# Nanobody mutations against an NFACT RNA-binding domain-containing protein

The target is an NFACT RNA-binding domain-containing protein.

Target sequence: MVFYFKARPEDGDYTIFMGIDKHENEELIKYGFPEDIWFHVDKMSSAHVYLRLPKGRTIEDIPEGVLEDCAQLVKANSIQGNKVNDVDVVYTPWQNLKKTASMDVGQVGFHNPRMVRTVKVEKRINDIINQLNRTKVERQPDLKGAFIILVLKLCPPPPLCFPSLLTFSLTSF

Starting nanobody: QVQLVESGGGLVQPGRSLRLSCAASGYRVSRGYMAWYRQAPGKQRELVASIYYNGDTEYADSVKGRFTISRDNGKNTVYLQMNSLKPEDTAVYYCNVNGEDYWGQGTQVTVSS

Folding the sequences together gives this model.
């Protein structure tokens, strides 16, 4: 189960989602979509927040207000990040996330550090958090399409680069 | 849309210094990667210096210790400080994001005695 939010409506119809706990965060790392942008507080334990971009949009096309909503949400939902000011929030396309067998739960690396971005959050803005929370719903994520894309795009070291391990669900979509 | 404007090039004697500027719009230099490339006549464009989202820098071996990349987030500008210039540094210099198609016009640097 995953929390879903809507970004500020004046900048368009953008969906934001976040894992309920560290177990769901691991599932979302595996089963993202190519249009998903991952957000995390830098250098500390953090919530994993995703922005789903419309197809054809890129990380550079994120409206400033939507970027702020995502950064505020990830800060507010991180135990340490919520307690301190002046945190950096890193963000990158989901497909740039690198997860190896040697990494602990919640650890991620990057395939290409040139695709990583950062934005500073000086302080929590309660009006933003309250507006996001008014849109909050809990529902089951669609993971089946994301799993197919993960194997095709993020061909990590074997065994994760085995197309035969992909179960193409006839009910996915 | 990303627009990049290089400036600060010129004709200088060997051993002198120049500072190049890359003014960006449609891209926040404080948020991500930026790099300087150069292209001498008849050669392929080559990576010279990089600065990453976290401030880490990298340099081509031919310029290590002589060139420094930096940024001024208030001006949304990336710099290349070029010291101890050599004739082989003669090229058109470009800034770019990830080697993408957002290339500026470049700025000519000529080092000759």
């Amino acid at each position: 189960m995953v929390f879903y939010f809507k970004a500020r409506p004046e900048d368009g119809d953008y969906t934001i989602f976040m894992g309920i706990d560290k177990h769901e965060n691991e599932e979302l790392i595996k089963y993202g979509f190519p249009e998903d942008i991952w957000f995390h507080v830098d250098k500390m334990s953090s919530a994993h927040v995703y922005l789903r971009l419309p197809k054809g949009r890129t990380i550079e096309d994120i409206p400033e207000g939507v970027l702020e909503d995502c950064a505020q949400l990830v800060k507010a939902n991180s135990i340490q990040g919520n307690k301190v000011n002046d945190v950096d929030v890193v963000y990158t396309p989901w497909q740039n996330l690198k997860k190896t067998a040697s990494m602990d739960v919640g650890q991620v690396g990057f395939h290409n550090p040139r695709m990583v971005r950062t934005v500073k959050v000086e302080k929590r803005i309660n009006d933003i958090i309250n507006q996001l929370n008014r849109t909050k719903v809990e529902r089951q994520p669609d993971l089946k399409g994301a799993f197919i894309i993960l194997v095709l795009k993020l061909c990590p070291p074997p065994p994760l680069c085995f197309p035969s391990l992909l179960t193409f669900s006839l009910t996915s979509f | 849309q990303v627009q990049l404007v290089e400036s600060g090039g010129g004709l200088v004697q060997p051993g002198r210094s120049l500072r190049l500027s890359c003014a960006a719009s449609g891209y926040r230099v404080s948020r991500g990667y930026m790099a300087w490339y150069r292209q001498a006549p008849g050669k392929q464009r080559e990576l010279v210096a990089s600065i990453y989202y976290n401030g880490d820098t990298e340099y081509a071996d031919s310029v290590k210790g002589r060139f420094t990349i930096s940024r001024d987030n208030g001006k949304n500008t990336v710099y290349l400080q070029m010291n101890s210039l050599k004739p082989e540094d003669t090229a058109v210099y470009y800034c770019n994001v990830n080697g993408e198609d957002y290339w500026g016009q470049g700025t000519q640097v000529t080092v000759s005695s």

Every structure and binding outcome here is computed, not measured.

## Trial 1: Y27F/Y33D/Y52L

Y27F/Y33D/Y52L (numbered sequentially along the chain) ranks far lower than the starting design, which remains the current lead. Beforehand, binder Tyr27 rests against target Glu60, binder Tyr33 hydrogen-bonds to target Arg114, and binder Tyr52 covers target Pro113 and Arg114. The variant cannot be placed reliably, so its contacts are unknown. Losing two rings around that arginine is a plausible cause.

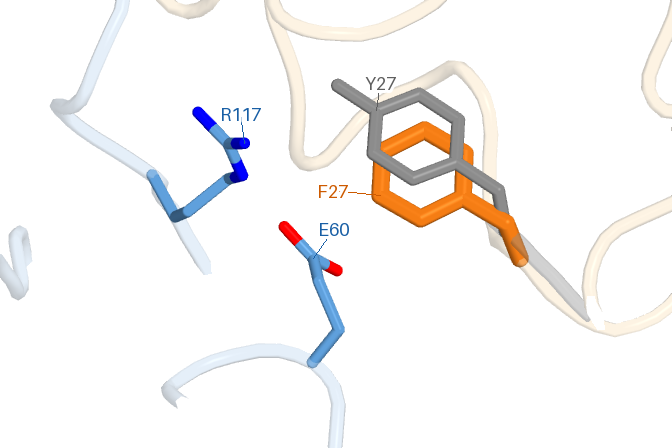
Y27F overlaid on the earlier pose near target Glu60 and Arg117, with the old side chain gray, the new one orange and target residues blue. In every panel, a dashed line is a polar contact in that particular model; the text counts only contacts that most of the models share.

## Trial 2: N54R/N98D/D101T

N54R/N98D/D101T outperforms the start in silico and becomes the current lead. Binder Asn54 has no lasting contact, whereas its replacement arginine forms a salt bridge with target Asp42, though it also lies against the like-charged Lys43. Binder Asn98 only grazes the target, while aspartate there hydrogen-bonds to target Asn112 and pairs with Arg114. Binder position 101 makes no stable contact either way, and binder Tyr27 picks up target Arg117. The new charge pairs probably help, but no mutation is tested alone.

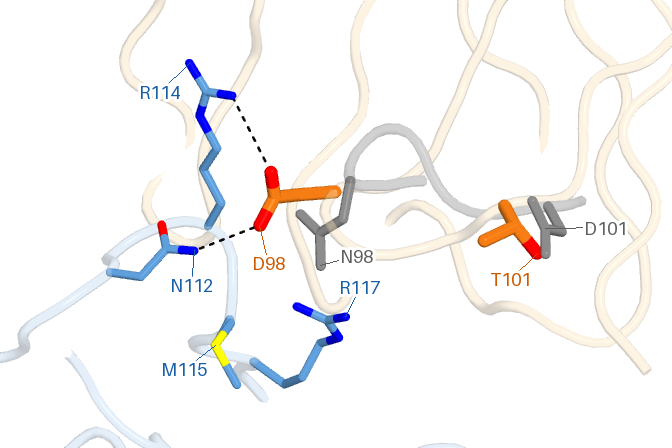
N98D/D101T with target Asn112, Arg114, Met115 and Arg117.

## Trial 3: R31G/G32R/Y33M

With R31G/G32R/Y33M, the modelled interaction gets much weaker. In the current lead, binder Arg31 forms a salt bridge with target Glu64 and a backbone hydrogen bond with Thr118, while binder Gly32 skims target Val116 and Arg117. No dependable pose emerges for the variant. Glycine at 31 may loosen the loop, arginine at 32 may crowd the target, and methionine lacks the ring and hydroxyl of binder Tyr33.

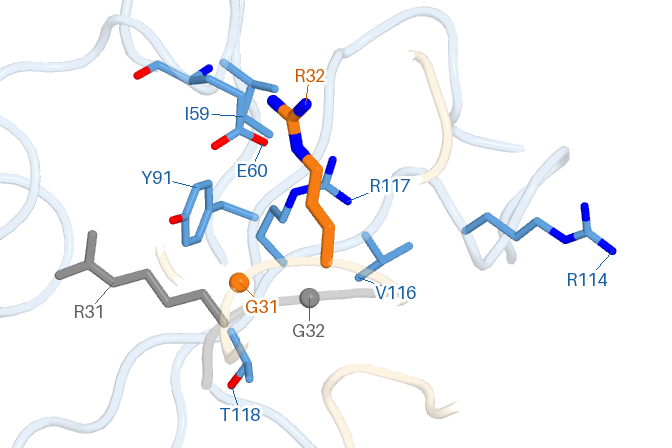
R31G/G32R overlaid on the earlier pose near target Tyr91, Val116, Arg117 and Thr118.

## Trial 4: Y33D/Y52V/D98L

Y33D/Y52V/D98L scores far below the current lead. All three original side chains touch target Arg114, offering it two rings and a negative charge. The new geometry is uncertain, but an acid at binder position 33 apparently cannot replace that arrangement.

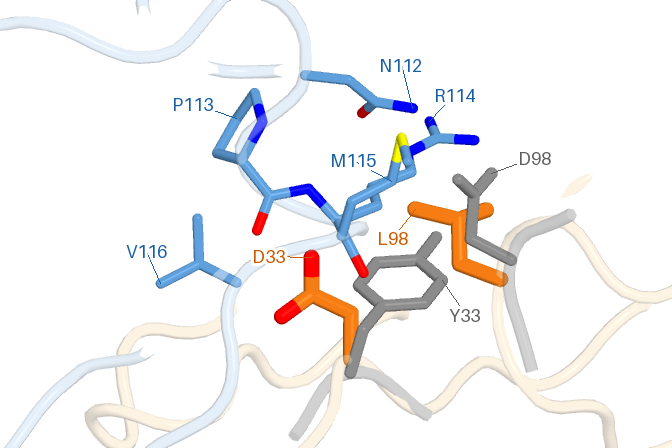
Y33D/D98L overlaid on the earlier pose near target Asn112, Pro113 and Arg114.

## Trial 5: Y33W/Y53D/R54W

Y33W/Y53D/R54W is computed to be strongly unfavorable. In the current lead, binder Tyr53 lies across target Val90, Val116, Arg117 and Thr118, a partly hydrophobic patch that should suit a small, charged aspartate poorly. Tryptophan at binder position 54 also cannot form the salt bridge to target Asp42. Without a trustworthy pose, these explanations remain inferences.

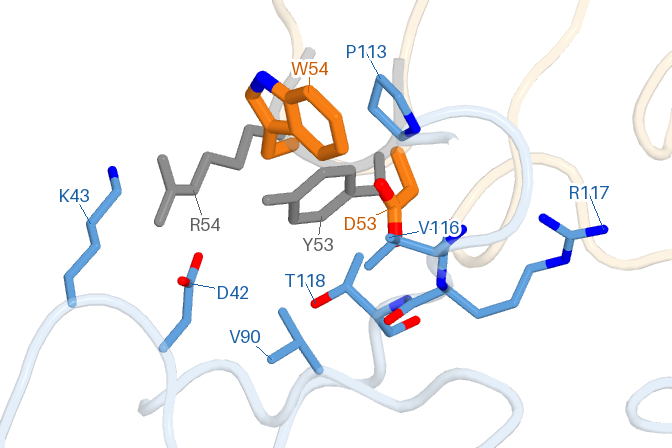
Y53D/R54W overlaid on the earlier pose near target Asp42, Lys43, Val90 and Val116.

## Trial 6: Y27Q/Y33W/R54N

Y27Q/Y33W/R54N ranks about level with the current lead and is not carried forward. Binder Gln27 only brushes target Glu60 and Arg117, and binder Asn54 gives up the contacts with target Asp42 and Lys43. Binder Trp33 loses the hydrogen bond to target Arg114 but still lies against it.

This suggests that the ring at 33 matters more than the hydroxyl, and that Y33W alone is unlikely to explain trial 5. Binder Arg54 also looks dispensable here, which points tentatively to N98D as the useful part of trial 2.

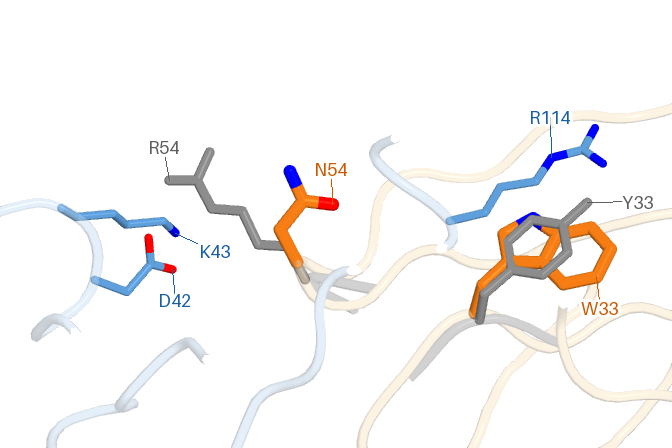
Y33W/R54N with target Asp42, Lys43 and Arg114.

## Trial 7: Y33L/Y53L/D98T

Y33L/Y53L/D98T underperforms the current lead by a wide margin in silico, and its placement is unresolved. Leucine is hydrophobic but lacks the flat face that binder Tyr33 offers target Arg114 and binder Tyr53 offers the valine patch. Threonine also removes the charge at binder position 98, so both shape and electrostatics may contribute.

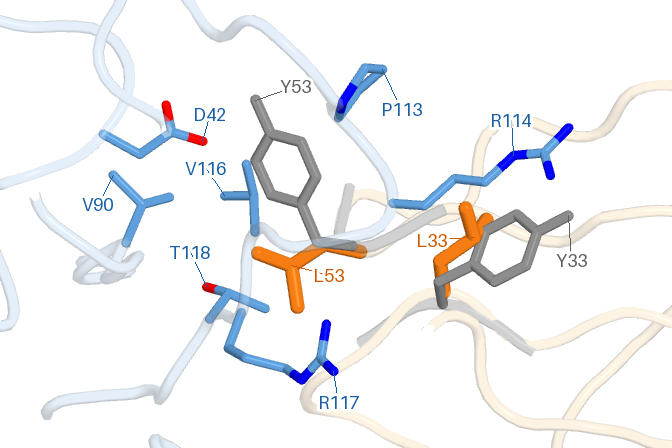
Y33L/Y53L overlaid on the earlier pose near target Val90, Arg114 and Val116.

## Trial 8: S30L/R54E/D98N

The modelled interaction weakens sharply with S30L/R54E/D98N, leaving no reliable complex to inspect. In the current lead, binder Ser30 has only a glancing contact with target Thr118, but the other two positions form salt bridges. Glutamate at 54 could repel target Asp42, and asparagine at 98 has no charge to pair with target Arg114.

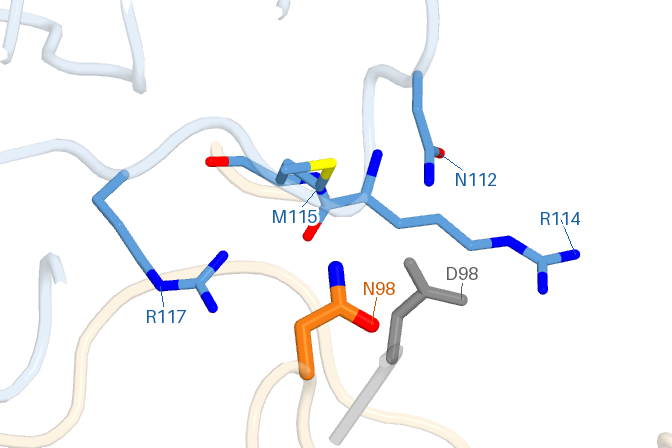
D98N overlaid on the earlier pose near target Asn112, Arg114 and Arg117.

## Trial 9: Y33S/Y52Q/D98N

Y33S/Y52Q/D98N ranks much lower than the current lead. As in trial 4, three partners of target Arg114 change together, and the new contacts cannot be assigned. Neutral polar groups seem a poor substitute for two aromatic rings and an acid.

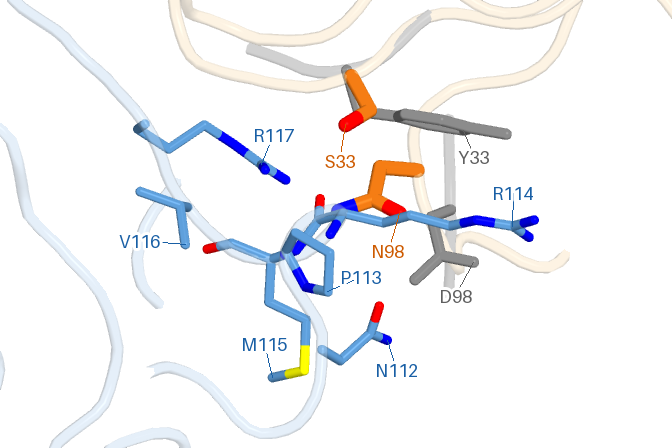
Y33S/D98N overlaid on the earlier pose near target Asn112, Pro113 and Arg114.

## Trial 10: R31K/Y52F/D98E

R31K/Y52F/D98E scores far below the current lead and yields no convincing pose. The original residues meet target Glu64, Pro113 and Arg114, and each replacement keeps its charge or ring. The contacts therefore do not readily explain so large a drop, although side-chain reach and hydrogen-bond geometry may matter.

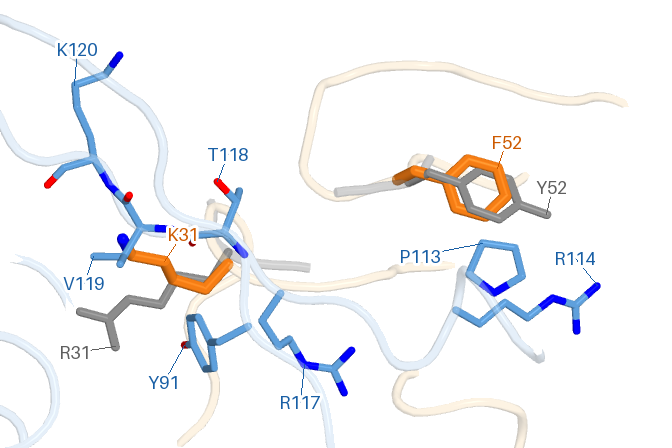
R31K/Y52F overlaid on the earlier pose near target Tyr91, Pro113, Arg114 and Thr118.

## Trial 11: Y27F/R31K/Y52S

Relative to the current lead, Y27F/R31K/Y52S is computed to be highly unfavorable. Its binding mode is unclear, but serine is probably too small to cover target Pro113 and Arg114 as binder Tyr52 does. The two milder substitutions could share the blame.

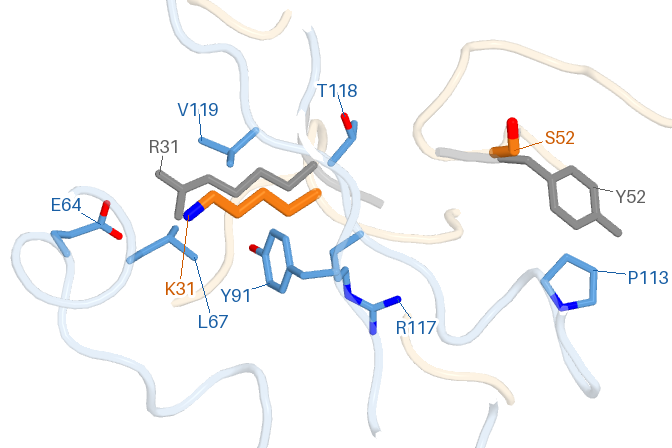
R31K/Y52S overlaid on the earlier pose near target Glu64, Pro113 and Thr118.

## Trial 12: S30D/R31K/Y53H

S30D/R31K/Y53H heavily underperforms the current lead in silico, with a pose too uncertain to interpret. Histidine is smaller and more polar than binder Tyr53 and may cover target Val90 and Val116 less well. That effect cannot be separated from the two mutations beside target Thr118.

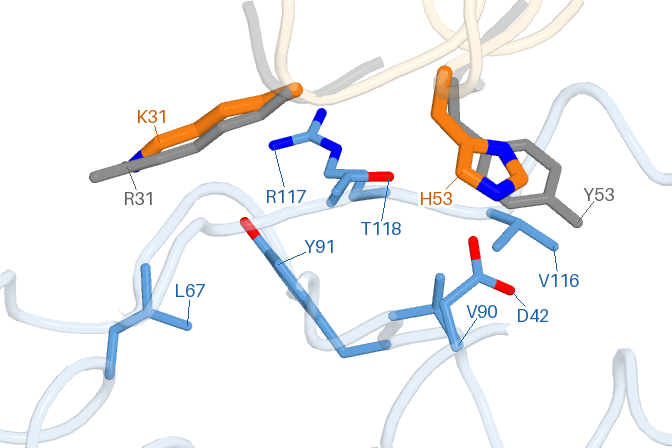
R31K/Y53H with target Val90, Tyr91, Val116 and Thr118.

## Trial 13: R31K/Y33G/Y52M

Under R31K/Y33G/Y52M, the modelled interaction becomes far weaker than the current lead's, and no clear placement is found. Both binder rings beside target Arg114 are gone again, a likely cause. Every variant with binder Lys31 has dropped steeply, but each also alters a contacting tyrosine, so lysine's own effect is unknown.

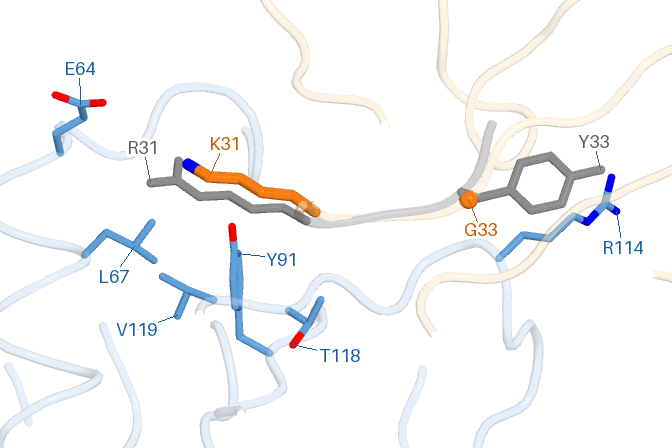
R31K/Y33G with target Glu64, Arg114 and Thr118.

## Trial 14: R31H/M34T/T57L

R31H/M34T/T57L ranks higher than the current lead and replaces it. Binder His31 gives up arginine's salt bridge to target Glu64 but keeps the backbone hydrogen bond with Thr118. It also hydrogen-bonds to target Tyr91 and nestles against Tyr91, Thr118 and Val119, a site that seems to suit a compact polar ring.

Nearby, binder Arg28 gains a hydrogen bond to the backbone of target Ile62 and a contact with Leu67. Target Glu60 now meets binder Val2 instead of binder Tyr27. Binder positions 34 and 57 have no persistent target contact before or after, so R31H is the likeliest contributor, though the others could act indirectly.

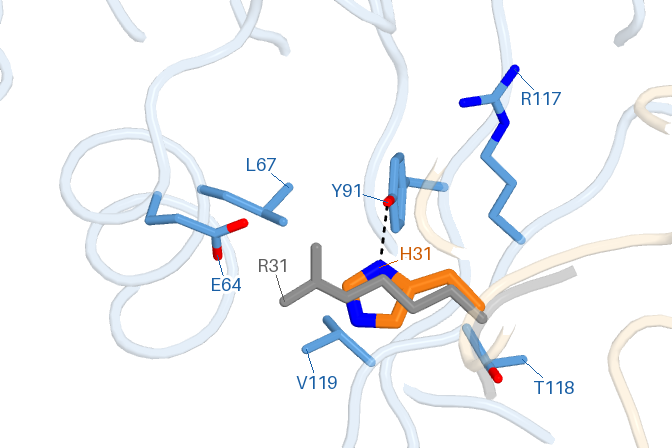
R31H with target Glu64, Tyr91, Thr118 and Val119.

## Trial 15: Y33E/Y52F/Y53F

Y33E/Y52F/Y53F scores far below the current lead and is dropped. In that lead, binder Tyr33 and Tyr52 both hydrogen-bond to target Arg114, and binder Tyr53 covers the valine patch. The variant has no dependable pose. Losing the ring at 33 fits the earlier pattern, but the hydroxyls removed at 52 and 53 may count too.

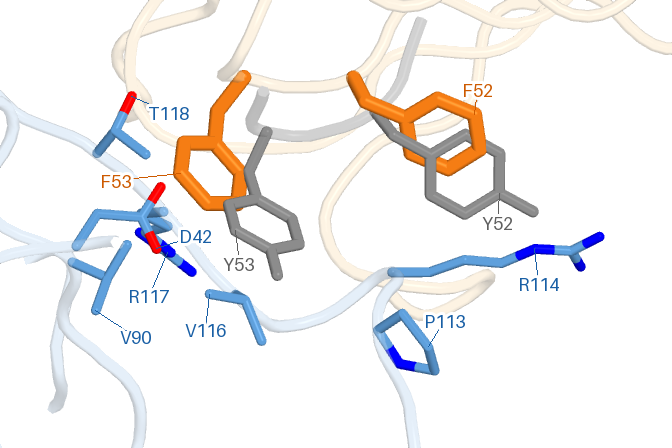
Y52F/Y53F overlaid on the earlier pose near target Val90, Pro113, Arg114 and Val116.

## The final design

The best design comes from trial 14 and carries R31H/M34T/N54R/T57L/N98D/D101T. It ranks far higher than the start, and its interface is predicted with moderate confidence.

Final sequence: QVQLVESGGGLVQPGRSLRLSCAASGYRVSHGYTAWYRQAPGKQRELVASIYYRGDLEYADSVKGRFTISRDNGKNTVYLQMNSLKPEDTAVYYCNVDGETYWGQGTQVTVSS

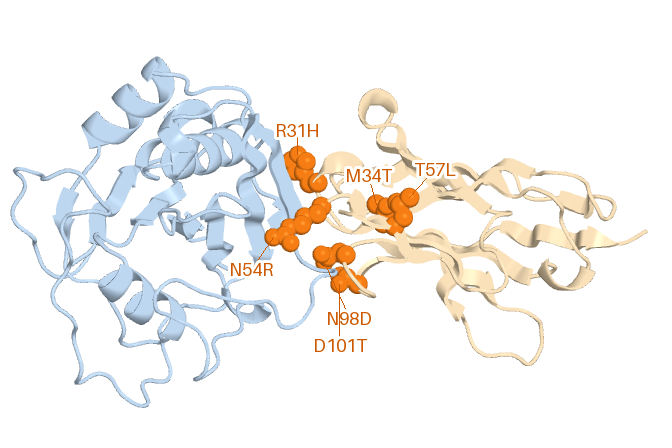
The whole final complex, with the target pale blue, the binder pale orange and side chains that differ from the start as orange spheres.

## What this target wants from a binder

The predictions favor aromatic rings around target Arg114: tyrosine or possibly tryptophan at binder position 33, and tyrosine at 52. Binder Tyr37 and the backbone of binder Gly99 add hydrogen bonds to the same target residue. Tyrosine is also preferred at binder position 53, over target Val90 and Val116.

At binder position 31, the favored design has histidine against target Tyr91 and Thr118, while binder Arg28 supplies the salt bridge to target Glu64. Aspartate is favored at binder position 98, although its partner shifts from target Arg114 to Arg117 in the final model, where it also sits near the like-charged target Glu60. Binder Tyr27 and Arg54 appear more negotiable.

The predictions argue against combinations that put a nonaromatic residue at binder position 33 or replace binder Tyr52, Tyr53 or Asp98, even conservatively. Because every trial changes three residues at once, each of these single-position preferences is an inference.